# Shaping a minibinder against TraJ

The starting design is a helical minibinder of 74 residues, set against a helical surface of the putative plasmid conjugal transfer protein TraJ from Acidiphilium. The target sequence may represent one domain of that protein.

Target: MDTAYPRQIRSARETRTEIVRVRCTPSERKAIEELANVTGQSLSDFVRAGALSVDIRGRVEQRAIYALADAVGHMNVLGAQLKQWQTARDGDDASAASAERVLADIEAAVRDVHEKVAAL

Starting design: EEELFETLAKLGGKPDPEDEDSLPQIFRSLIVFAKVLEDVTGESSPVVQSLREIIEKLAENLDPEELEEILKEQ

Modelled complex:
């Protein structure tokens, strides 16, 4: 399906084969129908266009934020352990072994945070 | 430094992912954590360098005005 003009060009090769279902109240449906009518769009075109426009530039997906928050939370707990080690460094040999373990755990936590940030 | 650890402890725990300010708070936490870790392991350590890369990458996801505000706090 070719267009002769450089308007908003859609992917003419991808057909709409999928359905998304949304539960709404009778008043919500009526409001959506009225808005679609005012804009001269079908209900489906209006809802799809509206939903796609909510994808605002610069907005990070919520599920990625959840994953990042989990990783950072774990890292912050290790930071508290590092502080306890630093305060207790009047130390003995057990203190040195504890520091090595905490630092190794921190390195792993940092790698996890890195992966979560990359997934944003 | 003791002040950085106290600040980290106050920010400690899991950031609230539903808070509108969660991403800026995570960014602040990473900056503090990187400074603490640098003090402990040295500025050339691979883990500190990795944190700096994370911070730079995360900054791309912040509004420029928020980023400027946070960096002025440092």

All structures and binding effects here are computed, not measured, and may be mistaken.

The binder's helix 1 reaches target Lys83 and Gln86, and the following loop lies over target Tyr66, Ala69 and Asp70. Helix 2 lays Leu30, Phe33 and Leu37 on a hydrophobic patch around target Met75 and Ile106, while helix 3 runs along target Val110, Val113 and Val117. Each candidate is made from, and compared with, the best design so far, called the template.

## The loop and neighboring helices

The Lys14→Ile + Ile26→Leu + Leu37→Phe + Leu51→Thr variant shows far poorer predicted binding, with no reliable pose. In the template, Lys14 forms a salt bridge with target Asp70, and the other three residues rest on target Leu68, Ile106 and Val110, respectively. Isoleucine cannot keep that bridge, and the remaining edits reshape hydrophobic contacts, so the harm could have several sources.

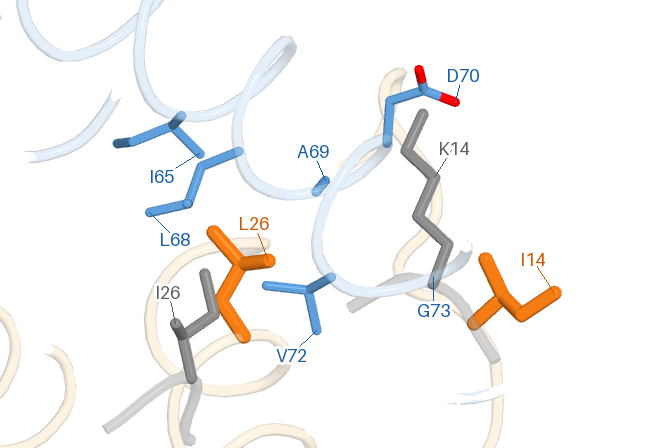
Ile26→Leu and Lys14→Ile near target Leu68, Ala69 and Asp70, with old side chains gray, new ones orange and target residues blue. The close-ups each come from a single predicted structure, whose polar contacts are dashed; the discussion ignores those that don't recur across predictions.

Once Ala9→Gln + Gln25→Asp is introduced, the modelled interaction strengthens, and this candidate becomes the template. Neither position holds a steady target contact before or after. Elsewhere, binder Phe5, Ile26 and Phe33 gain packing on target Gln84, Ala69 and Asn76, while the loop gives up hydrogen bonds to target Asn76 and Tyr66. These shifts do not clearly explain the gain.

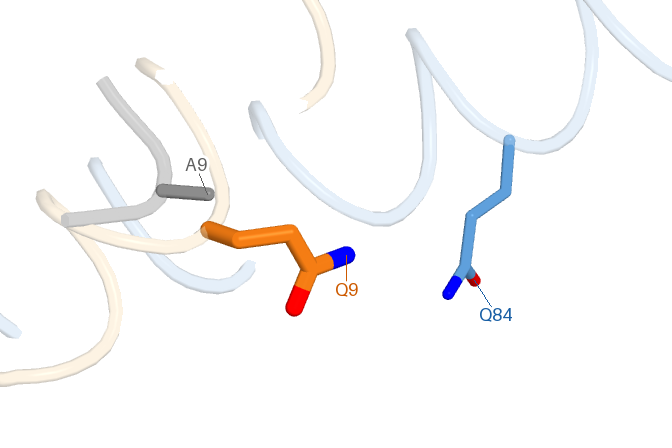
Ala9→Gln, shown with target Gln84.

## Helix 3 and its surroundings

Predicted binding with Glu60→Phe worsens. The glutamate has no steady contact, and the phenylalanine only grazes target Ile56. Binder Lys57 leaves target Val117, and binder Asp39 loses a salt bridge to target Lys83. The edit may trade a well-solvated charge for a ring with little to bury itself against.

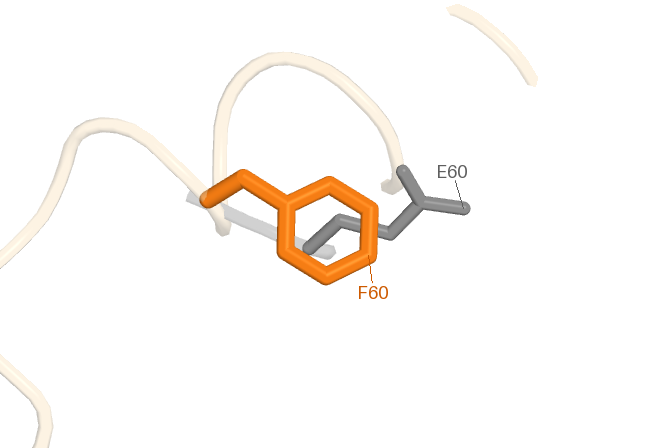
Glu60→Phe, with no target residue near enough to draw.

According to the prediction, the Phe5→Glu + Leu58→Trp variant binds far worse than the template. Phe5 packs against target Lys83 and Gln84, whereas the glutamate finds no steady partner. Trp58 makes fuller contact with target Leu68 and Val117 than the leucine does, but binder Thr-free helix 3 loses the packing of Ile54 on target Val113. Either the missing ring or the added bulk could be responsible.

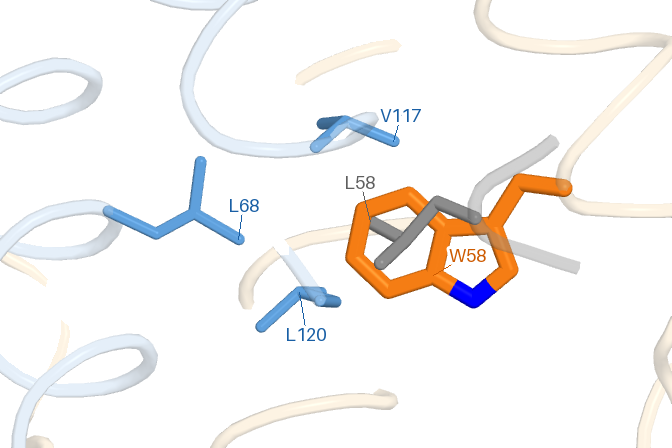
Leu58→Trp beside target Leu68, Val117 and Leu120.

The Glu20→Asp + Ile26→Leu + Ser29→Leu + Val36→Leu variant shows much poorer computed binding and cannot be placed with confidence. In the template, Glu20 has no steady contact, Ile26 covers target Leu68 and Ala69, Ser29 brushes target Val72 and Asn76, and Val36 meets target Lys83. Three new leucines may crowd helix 2 against the target, though no edit is tested alone.

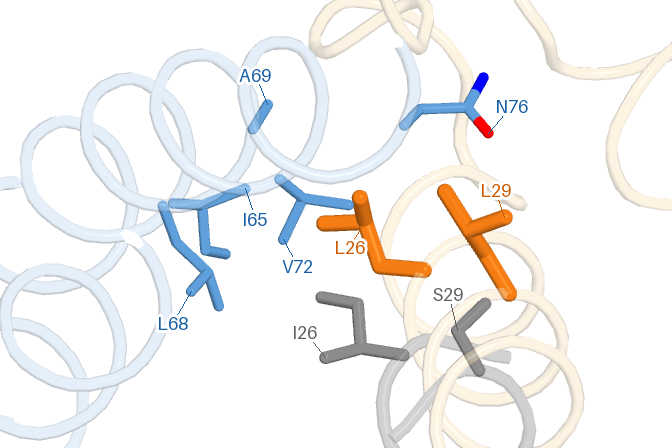
Ile26→Leu and Ser29→Leu near target Leu68, Ala69, Val72 and Asn76.

Once Ile54→Thr is introduced, the predicted interaction persists essentially unaltered, and the template stays. Threonine keeps the isoleucine's packing on target Val113, His114 and Val117 and adds a hydrogen bond to His114. Both side chains are β-branched, and the new bond may simply offset the loss of hydrophobic surface.

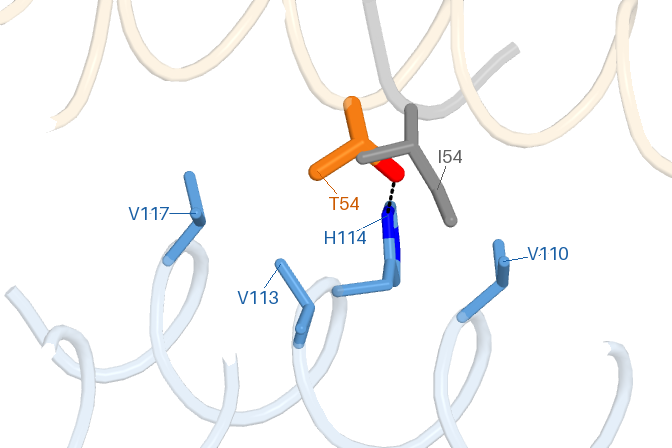
Ile54→Thr among target Val110, Val113, His114 and Val117.

Modelled binding with Lys57→Ile + Glu60→Phe worsens. Ile57 packs on target Val117 just as the lysine does, and Phe60 now reaches target Phe46 and Gly50, outside the main site. Since Glu60→Phe is also unfavorable alone, it is the likelier cause, even with partners for its ring.

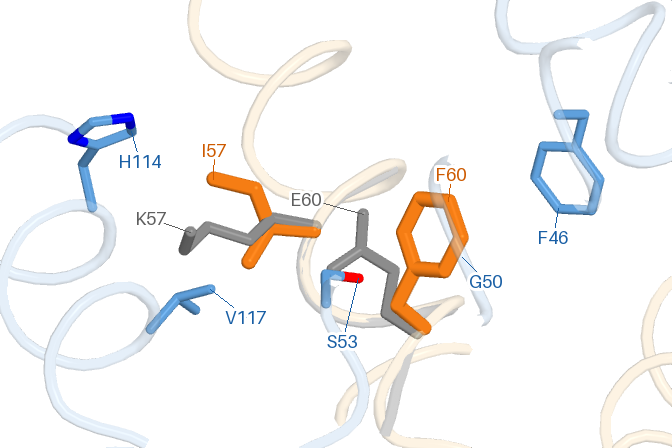
Lys57→Ile and Glu60→Phe with target Phe46, Gly50 and Val117, the old binder laid onto the new pose.

According to the prediction, the Leu71→Met variant binds about as well as the template, which is retained. Neither side chain, in helix 4, steadily touches the target. The salt bridge from binder Asp39 to target Lys83 disappears here too, suggesting that its loss alone does not account for the earlier declines.

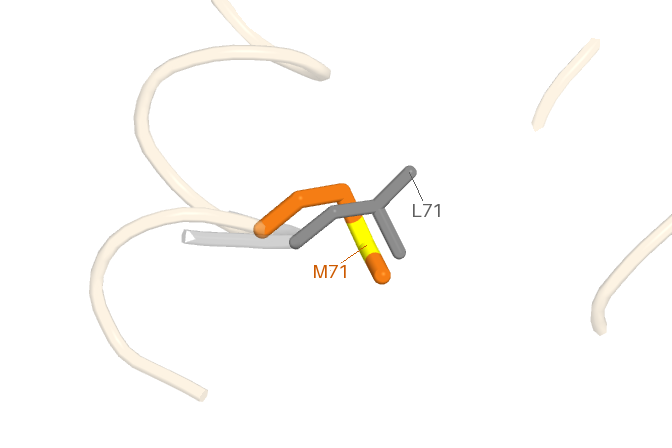
Leu71→Met, with no target residue close enough to show.

## Helix 2 and the hydrophobic patch

The Phe33→Asp variant shows far poorer predicted binding, with no dependable pose. The template's ring lies across target Met75, Asn76, Gly79 and Ile106, where the glycine's lack of a side chain leaves room for it. Aspartate probably both empties this space and forces a charge against a largely nonpolar surface. As a single edit, it points directly to the importance of this position.

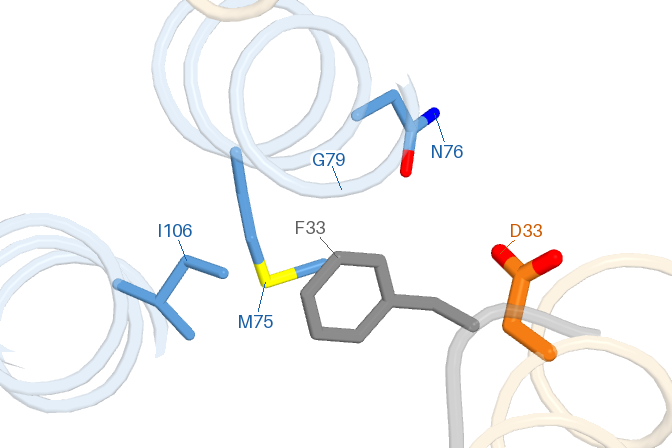
Phe33→Asp with target Met75, Asn76, Gly79 and Ile106, the variant laid onto the earlier design's pose.

Once Leu4→Ile + Asp19→Ile + Leu37→Ile + Leu58→Ala is introduced, the modelled interaction weakens sharply and the pose becomes uncertain. In the template, Leu4 and Asp19 lack steady contacts, Leu37 packs on target Ile106, and Leu58 lightly touches target Leu68, Val117 and Leu120. Altered branching at 37 or a cavity at 58 could disturb the interface or the binder's own fold.

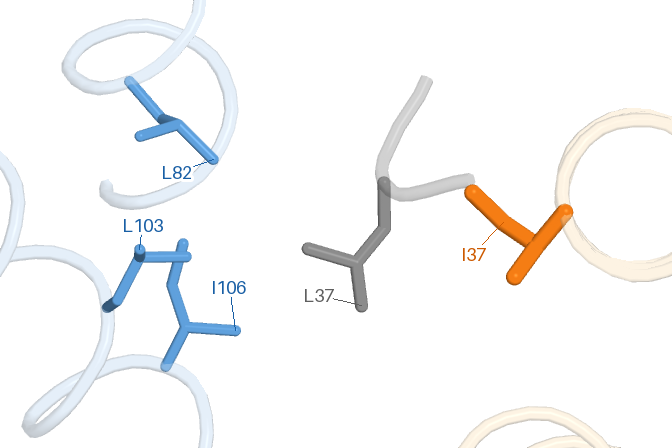
Leu37→Ile near target Leu82, Leu103 and Ile106, the variant laid onto the earlier design's pose.

Predicted binding with Lys14→Leu + Leu23→Tyr + Ile26→Val + Ser50→Phe worsens greatly, leaving no trustworthy pose. The template's Leu23 sits on target Ile65 and its Ile26 on target Leu68 and Ala69, while Lys14 and Ser50 only skim target Gly73 and Val110. Every candidate that alters Ile26 has fared badly, but always alongside other edits, so its role remains unproven.

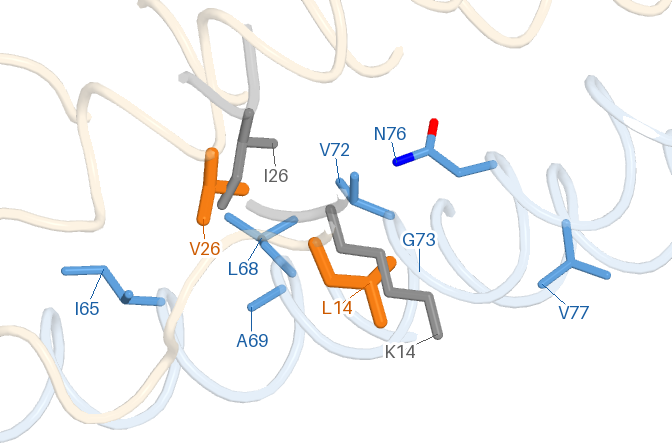
Ile26→Val and Lys14→Leu near target Leu68, Ala69 and Gly73.

According to the prediction, the Ser29→Met + Lys57→Trp variant binds far worse than the template, again without a credible pose. Ser29 lies just against target Val72 and Asn76, and Lys57 packs on target Val117. Both replacements are bulkier. The earlier candidate with Leu29 also loses its pose, which is consistent with a tight space at 29, although Trp57 could equally be at fault.

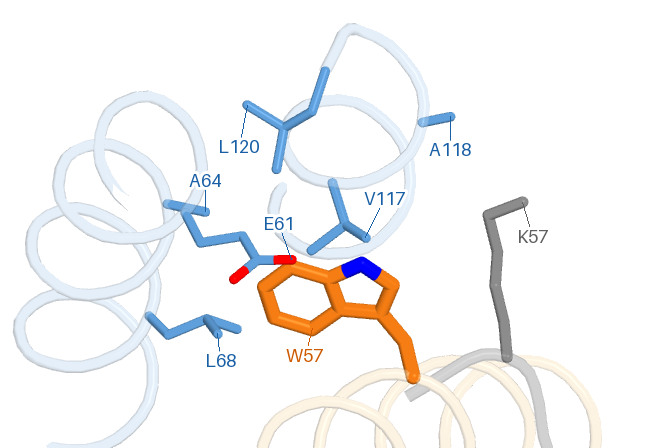
Lys57→Trp near target Val117, Ala118 and Leu120.

## Across the three contacting helices

The Leu4→Ile + Val47→Thr + Ser50→Glu + Ile54→Thr variant shows better predicted binding and becomes the template. Where Ser50 only skims target Val110, Glu50 packs on target Val110, Arg111 and His114 and forms a salt bridge with Arg111. Thr54 again hydrogen-bonds to His114. Thr47 keeps the valine's contact with Val110 but not with target Glu107, and Ile4 newly grazes target Ala80 and Gln84.

Because Ile54→Thr is neutral alone, the salt bridge is an attractive explanation, but it is not isolated. Leu4→Ile also appears in an earlier, much weaker candidate, a reminder that a group's result says little about each member.

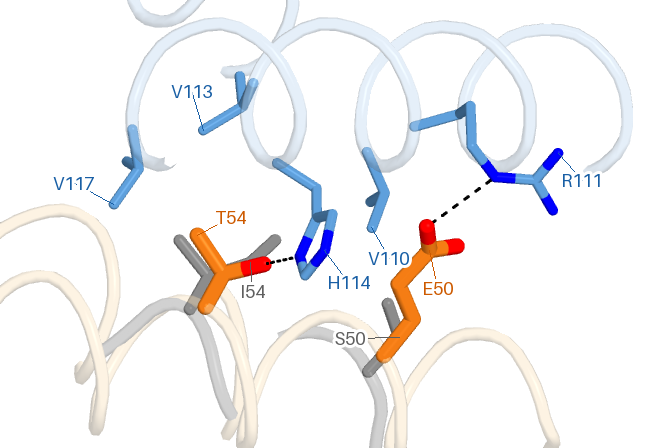
Ile54→Thr and Ser50→Glu facing target Val110, Arg111 and His114.

Once Leu30→Ala is introduced, the computed interaction weakens drastically and no pose is well supported. Leu30 spans target Met75 and Val113, two hydrophobic residues far apart in sequence. Alanine is probably too short to reach both, leaving a hollow in the middle of the interface.

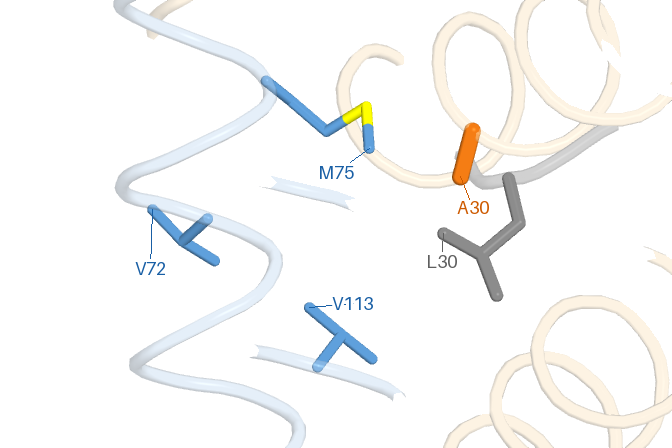
Leu30→Ala near target Val72, Met75 and Val113.

Predicted binding with Leu8→Phe improves, and the edit is carried into the template. The leucine packs on target Asn76, whereas the ring covers both Asn76 and Val77. Binder Val36 also gains contact with target Lys83. The broader side chain plausibly buries more nonpolar surface while still fitting beneath helix 1.

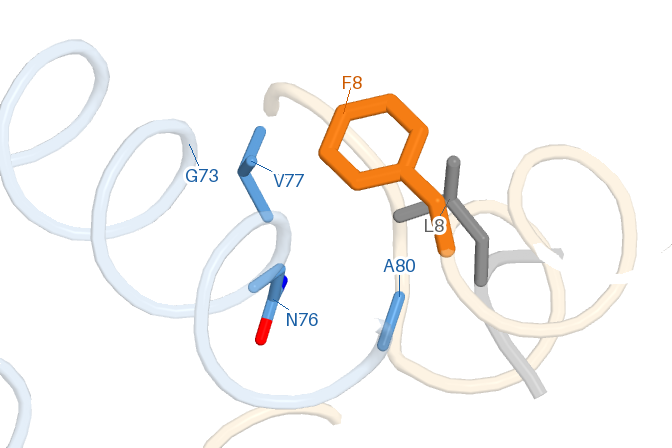
Leu8→Phe against target Gly73, Asn76, Val77 and Ala80.

According to the prediction, the Glu3→Ile + Phe8→Trp + Glu18→Arg + Ser22→Asn variant binds worse than the template. Trp8 keeps target Asn76 but trades Val77 for Gly79 and Ala80, and binder Thr7 and Leu11 lose packing nearby. Arg18 lacks the glutamate's hydrogen bond to target Tyr66. Position 3 stays off the target, and position 22 still just brushes target Ile65. An oversized ring, the missing bond or both may be to blame.

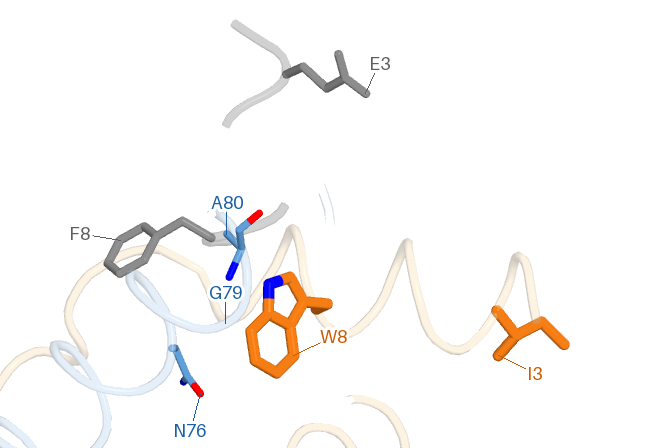
Phe8→Trp and Glu3→Ile with target Asn76, Gly79 and Ala80, the old binder laid onto the new pose.

## What this surface asks of a binder

The best design carries Leu4→Ile + Leu8→Phe + Ala9→Gln + Gln25→Asp + Val47→Thr + Ser50→Glu + Ile54→Thr. It is predicted to bind far better than the starting design, with a confidently modelled interface.

Final design: EEEIFETFQKLGGKPDPEDEDSLPDIFRSLIVFAKVLEDVTGESSPTVQELRETIEKLAENLDPEELEEILKEQ

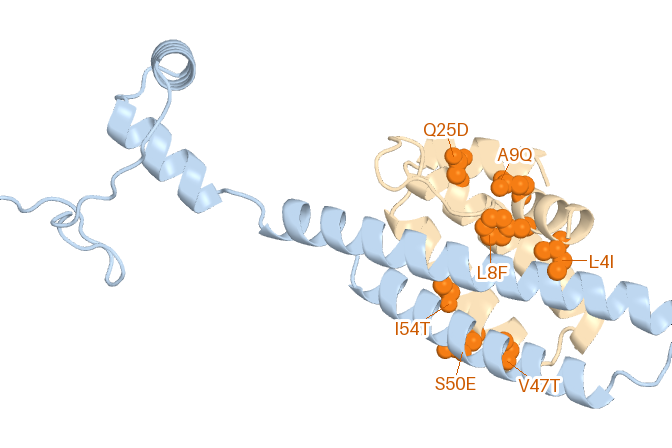
The whole final complex, target pale blue and binder pale orange, with side chains that differ from the start as orange spheres.

The predictions favor a hydrophobic center, with binder Leu30 and Phe33 covering target Met75, Gly79, Ile106 and Val113. In helix 1, they prefer phenylalanine to leucine at position 8, over target Asn76 and Val77. Along helix 3, they accept isoleucine or threonine at 54 and favor a combination that places Glu50 opposite target Arg111. Gln9 and Asp25 help as a pair, for reasons the contacts leave open.

The clearest things to avoid are alanine at binder position 30, aspartate at 33 and phenylalanine at 60. More tentatively, since the evidence comes from grouped edits, the predictions favor keeping Ile26 and Leu37, a small residue at 29, and the loop's Lys14 and Glu18 opposite target Asp70 and Tyr66. Extra bulk, such as tryptophan at 8, 57 or 58, appears only in candidates predicted to bind less well.